# Substitutions in a minibinder for peptidyl-tRNA hydrolase

The target is peptidyl-tRNA hydrolase from Methanohalobium.

Target sequence: MFYKLTKFVENLFPKNPTSEYIQVIVYCTKADLSSGDLSKKICDVSKKSSNKAPEKNLDIWNFNNNRDKQLLKCDDFSEMEEIFEEAEYGGVPASSICNVDNNIVLIAIGPDKTERISELTTNLERI

Starting binder sequence: DIVEEAVDLLIERFERTGASVSVLFLAFVDIYDYLEDDEGQERVFEHMERYGPSFTSEFLGGSR

Computed backbone of the complex, before any changes:
Amino acid sequence: MFYKLTKFVENLFPKNPTSEYIQVIVYCTKADLSSGDLSKKICDVSKKSSNKAPEKNLDIWNFNNNRDKQLLKCDDFSEMEEIFEEAEYGGVPASSICNVDNNIVLIAIGPDKTERISELTTNLERI
Amino acid sequence: DIVEEAVDLLIERFERTGASVSVLFLAFVDIYDYLEDDEGQERVFEHMERYGPSFTSEFLGGSR
């Protein structure tokens, strides 16, 4: 455990700057989640989306502990719905978390090819 | 504590490289995913909460 965790952290960066596969996490800023709640939900949605991904996507994404991720923001609940629906329609691995009003507050998309995910998230700002 | 040593190493590297807050936050997510035990994962969450409301609350949830 000791040597494995330290080695894992040493290999986290530098990340491959031309990553072929990526996971994107989208947060809706209207959601107004606390920092602790947001942190736990990001970890949860990321794992759920990864669990839906084909093994070949996971193998490429995990190569050399790369696991490249991006965190994006969106300020519109209906746009969140559109992005999630487009990902599902296109067969891209995706998971979402809703609030009590059934609005999507977080999405994880991928891991999948960066160009496929970029098409879904073209107009979003990075966090 | 193994988790503490890993977090210290991570922060040292991000400070040295000048990486963005979102990159640091996502590296914490990577450590969380790597750990399989509940105790280790809870320790990572404690750091995510204590180290930076700017990581998660102010940057992600309170943006303007």

Every structure here is a computed model, and every binding outcome is a prediction rather than a measurement.

## Helices 3 and 1 of the binder

The first mutant changes binder Phe45 to Leu, and predicted affinity increases. In helix 3, the phenylalanine lies against target Lys40 and Cys43, whereas leucine keeps only Lys40. Elsewhere, binder Asp30 gains a salt bridge to target Arg67, and binder Phe55 replaces Phe25 against target Leu71. A smaller hydrophobic side chain may let the neighboring helices settle differently. This mutant becomes the working design.

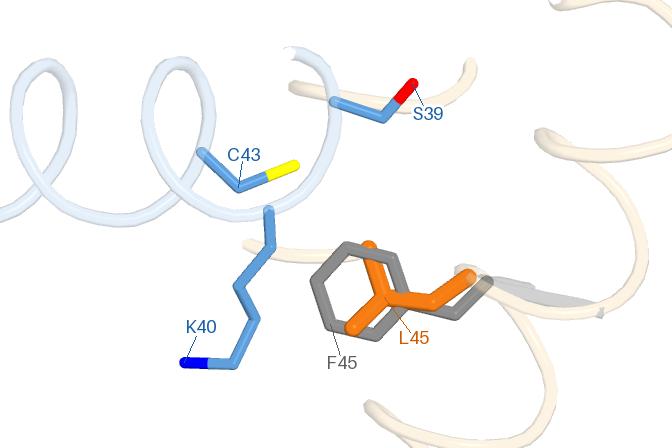
Binder Phe45 to Leu, with the old side chain in gray, the new one in orange, and target Ser39, Lys40 and Cys43 in blue. Only one of the repeated predictions is pictured each time, with dashes for its possible hydrogen bonds; only those that persist from model to model count as bonds in the text.

Changing Arg13 to Ala in binder helix 1 is predicted to diminish binding. Arginine rests on target Glu10 and Phe13 and hydrogen bonds to the Glu10 backbone. Alanine retains only the Phe13 contact, which suggests that the length and polar tip of arginine are useful here.

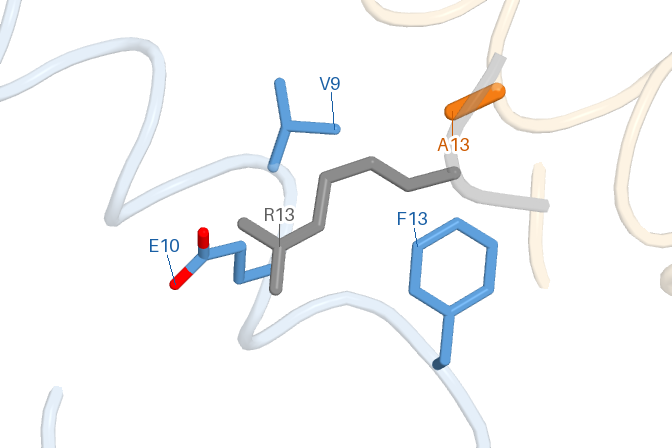
Binder Arg13 to Ala beside target Val9, Glu10 and Phe13.

With binder Leu10 changed to Phe, a turn earlier in the helix, predicted binding is weaker. Leucine meets target Phe13, but the new ring meets target Val9 and Leu12 instead. Both side chains are hydrophobic, so shape is the likelier cause.

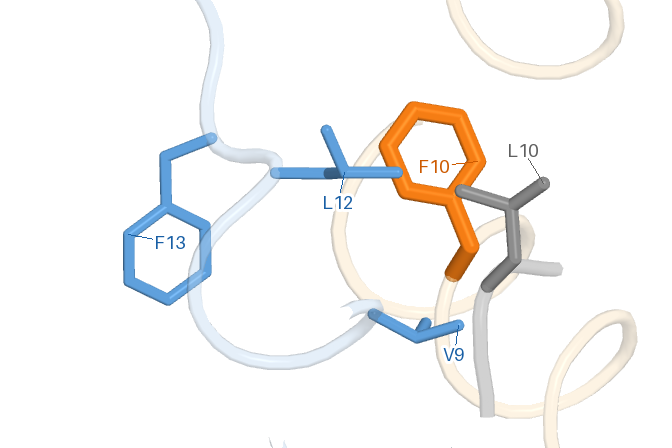
Binder Leu10 to Phe near target Val9, Leu12 and Phe13.

## Around binder helices 3 and 4

The mutant with binder Leu60 changed to Met is inferior by the score. From helix 4, leucine contacts target Tyr27, while methionine only grazes target Thr29. The flexible, unbranched chain may sit less securely against the aromatic ring.

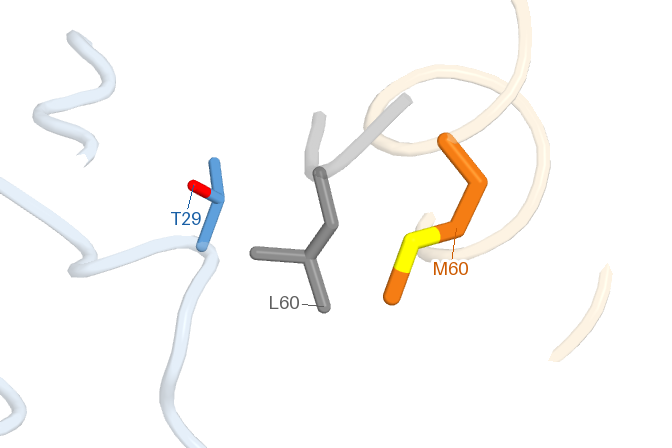
Binder Leu60 to Met near target Thr29, with the old binder overlaid on the new pose.

Changing Phe55 to Leu, in the binder loop before helix 4, leaves predicted affinity about the same. Either residue lies against target Leu71, so this contact apparently needs no aromatic ring. The working design keeps Phe55.

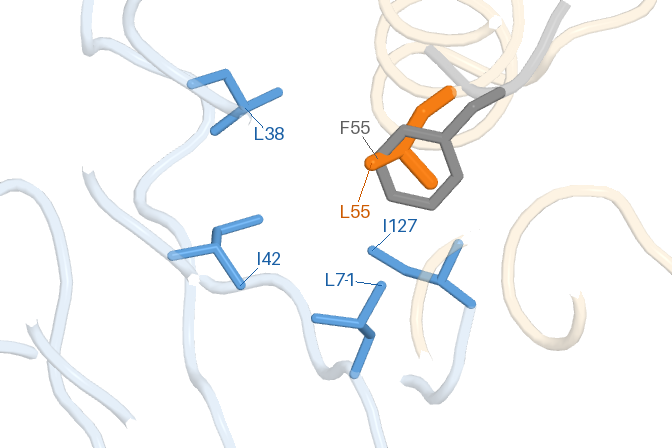
Binder Phe55 to Leu among target Leu38, Ile42, Leu71 and Ile127.

The substitution of Gly52 to Ile in binder helix 3 is predicted to boost binding. Local contacts do not explain this: glycine brushes target Ser35, and isoleucine has no consistent partner in this model. Isoleucine may stiffen the helix or adjust its placement, as binder Phe25 regains target Leu71 and binder Asp33 comes against target Lys47. Ile52 joins Leu45 in the working design.

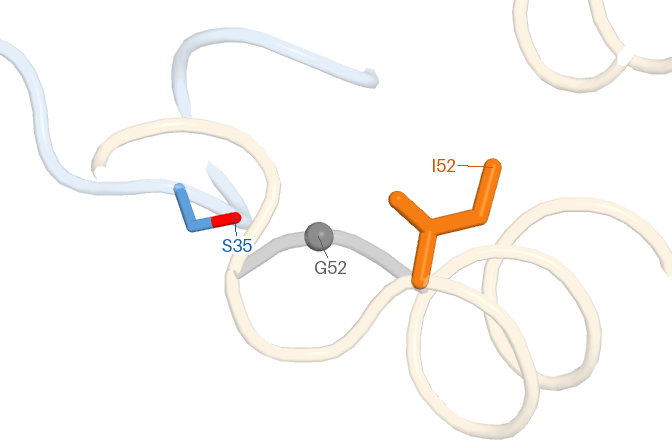
Binder Gly52 to Ile near target Ser35.

## Along the target's helices

When binder Leu9 is changed to Phe, predicted affinity decreases. This helix 1 leucine spans target Thr6, Val9 and Glu10, and phenylalanine gives up Thr6. A flat, rigid ring may follow the surface of the target helix less closely.

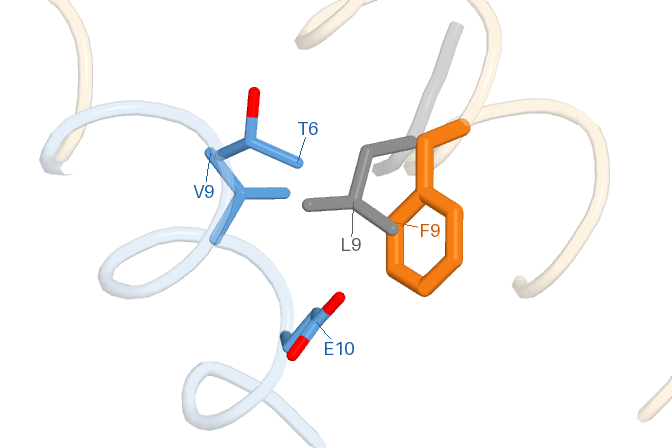
Binder Leu9 to Phe beside target Thr6, Val9 and Glu10.

The next mutant combines binder Glu5 to Arg, Leu10 to Thr and Thr56 to Ala, and predicted binding is much weaker. In helix 1, Arg5 loses a faint contact with target Thr6, while Thr10 leaves target Phe13 and merely skims Val9 and Leu12. In helix 4, Ala56 lacks the hydroxyl that bonded to the backbone of target Ser35. Lost hydrophobic coverage and hydrogen bonding are both plausible causes, but their effects cannot be separated.

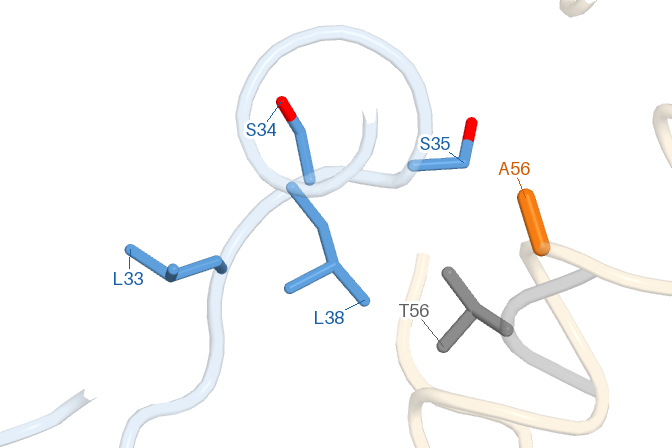
Binder Thr56 to Ala near target Leu33, Ser34, Ser35 and Leu38.

Together, binder Arg13 to Lys, Phe25 to Asn and Asp30 to Tyr give a mutant that is far inferior by the score. It cannot be placed reliably on the target, so its contacts are unknown. In the working design, Arg13 covers target Glu10 and Phe13. In helix 2, Phe25 sits among target Ser39, Ile42 and Leu71, and Asp30 forms salt bridges with target Arg67 and Lys69. Removing both the hydrophobic ring and the negative charge probably undermines this helix's fit.

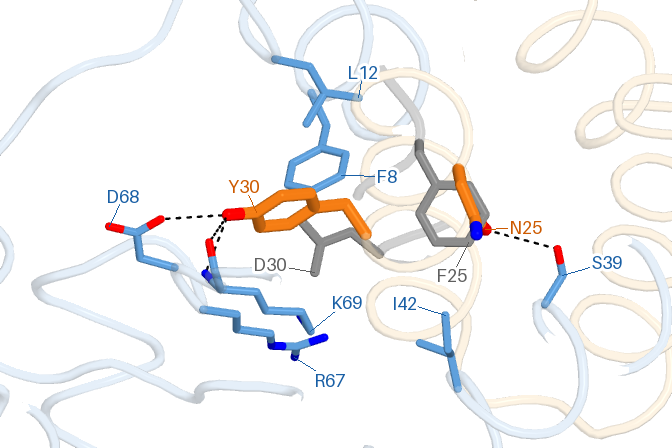
Binder Asp30 to Tyr and Phe25 to Asn, with target residues including Ser39, Ile42, Arg67 and Lys69.

Predicted affinity decreases sharply with binder Arg13 to Met, Tyr32 to Leu and Phe59 to Glu. Met13 still reaches target Glu10 and Phe13 and adds Val9. Leu32, in helix 2, loses tyrosine's hydrogen bond to target Asp44 and most of its contact with Cys43. Glu59, in helix 4, loses a light touch on target Ile127. The latter two substitutions look more disruptive, although none is tested alone.

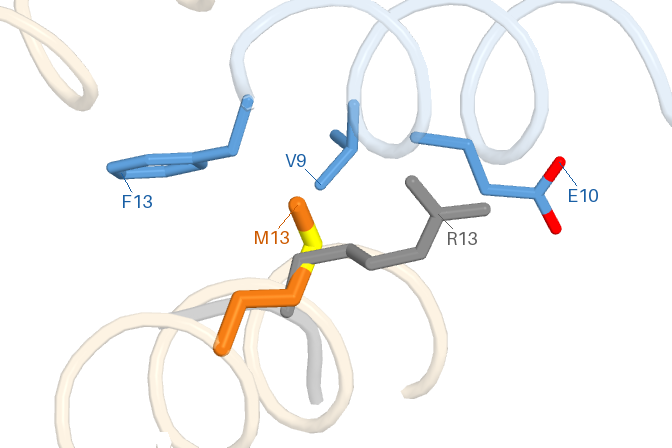
Binder Arg13 to Met beside target Val9, Glu10 and Phe13.

## Binder helix 2 and its neighbors

Changing binder Ser22 to Gly makes predicted binding weaker. Serine, early in helix 2, hydrogen bonds to the backbone of target Ile127, which glycine scarcely reaches. The missing hydroxyl is a likely cause, and glycine may also loosen the helix.

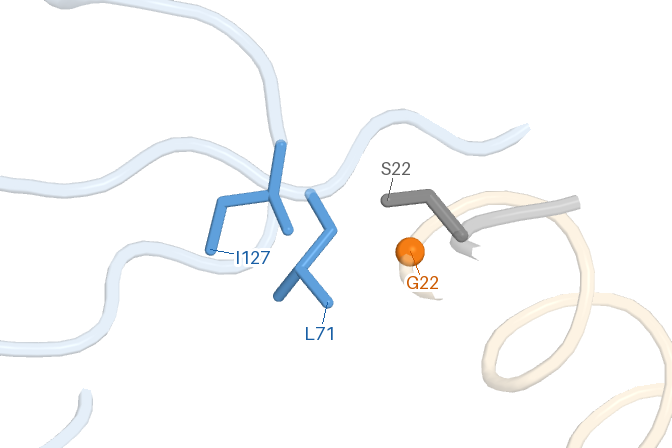
Binder Ser22 to Gly near target Leu71 and Ile127.

A mutant carrying binder Leu26 to Ile, Ala27 to Ile and Glu36 to Leu is inferior by the score. Ile26 keeps target Lys69 and Leu71 but drops Gln70. Ile27 lies against target Leu12 and Phe13, where alanine hardly made contact, and Leu36 in the following loop loses a glancing contact with target Lys47. Binder Phe25 and Val29 also lose partners, so adjacent β-branched side chains may displace helix 2.

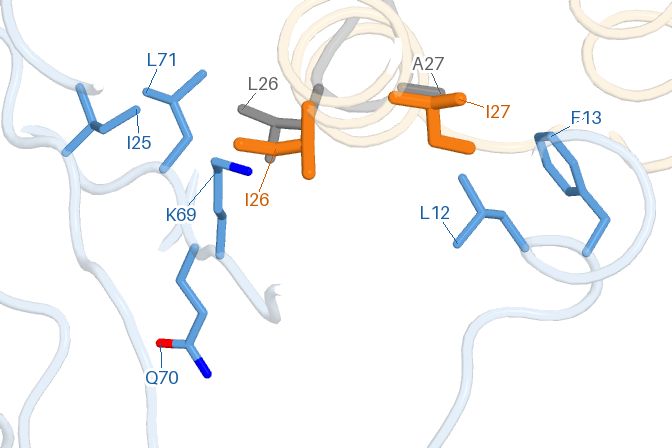
Binder Leu26 to Ile and Ala27 to Ile, with target residues including Leu12, Phe13, Lys69, Gln70 and Leu71.

Predicted binding is essentially unchanged by binder Glu5 to Tyr, Tyr32 to His and Leu35 to Ile. Tyr5 gains contact with target Phe2 and Leu5 and a hydrogen bond to Thr6. His32 keeps target Cys43 but not the bond to Asp44, and Ile35 loses the loop's backbone bond to target Lys47. The gains and losses may cancel, and none of these substitutions is kept.

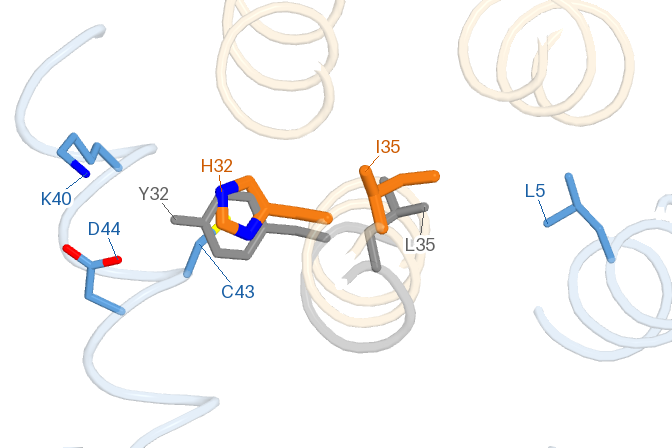
Binder Tyr32 to His and Leu35 to Ile near target Leu5, Lys40, Cys43 and Asp44.

Combining binder Glu5 to Arg, Ile31 to Leu and Pro53 to Asp gives a mutant that is superior by the score. Arg5 has no lasting target contact. Leu31 only brushes target Leu5 and Phe8, whereas isoleucine rested on Leu5 and Val9. In helix 3, Asp53 hydrogen bonds to target Ser35, which proline just grazed. That bond may help, but no mutant isolates it.

All three substitutions enter the working design, where Ile52 now lies against target Ser35 and Leu38. Because binder Arg5 is tolerated here, the earlier large loss more likely arose from its companions, Thr10 and Ala56.

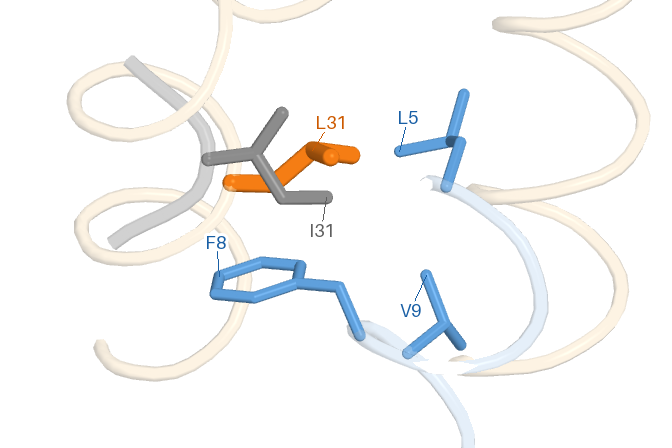
Binder Ile31 to Leu beside target Leu5, Phe8 and Val9.

## The ends of binder helix 1

Changing binder Phe14 to Ala is predicted to diminish binding. Both residues contact target Phe13, so the change in partners offers no local explanation. A methyl group presumably covers less of that ring than another aromatic side chain does.

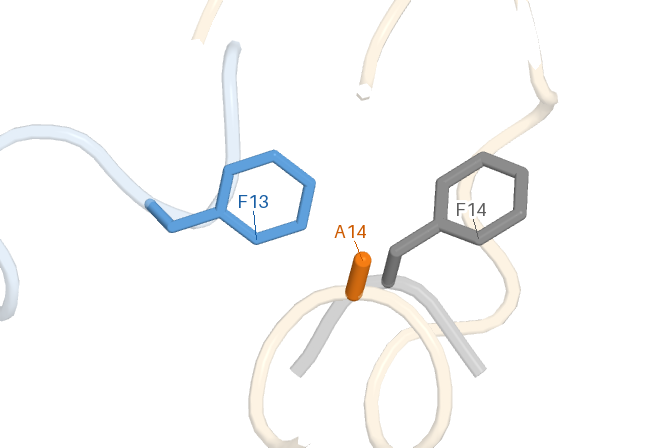
Binder Phe14 to Ala beside target Phe13.

With binder Ile2 to Glu, Asp37 to Glu and Ile52 to Ala, predicted affinity decreases greatly. Glu2 still meets target Phe2 and Leu5, but brings a charge to a hydrophobic patch. Neither acid at loop position 37 engages the target consistently. Ala52 keeps target Ser35 and loses Leu38. The misplaced charge and the reduced packing could each contribute.

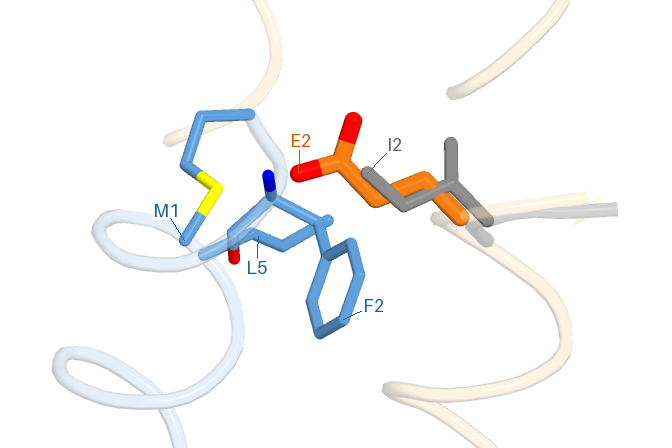
Binder Ile2 to Glu near target Met1, Phe2 and Leu5, with the old binder overlaid on the new pose.

## The whole interface

The best design carries Glu5 to Arg, Ile31 to Leu, Phe45 to Leu, Gly52 to Ile and Pro53 to Asp. Its predicted binding is much stronger than that of the starting binder, and its interface is modeled with confidence.

Final binder sequence: DIVERAVDLLIERFERTGASVSVLFLAFVDLYDYLEDDEGQERVLEHMERYIDSFTSEFLGGSR

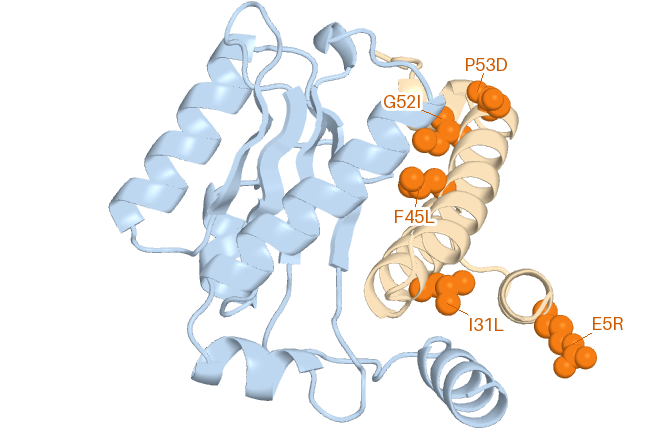
The final complex, with the target in pale blue, the binder in pale orange, and side chains that differ from the start as orange spheres.

Against the target's largely hydrophobic stretch from Phe2 to Phe13, the predictions favor nonpolar side chains of particular shapes: binder Ile2, leucine rather than phenylalanine at 9 and 10, and a ring at 14. Binder Arg13 adds reach and hydrogen bonds to the target backbone.

In binder helix 2, they favor keeping the Ser22 hydroxyl for target Ile127, hydrophobic Phe25 and Leu26 around target Leu71, and acidic Asp30 beside target Lys15 and Lys69. Of these, only Ser22 is tested alone. In helices 3 and 4, they favor branched aliphatic residues at binder positions 45, 52 and 60, and possibly a hydrogen bond partner for target Ser35 at 53.

The predictions disfavor trimming side chains that bond to the target backbone and, on the less direct evidence of combined substitutions, placing polar or charged groups against its hydrophobic patches.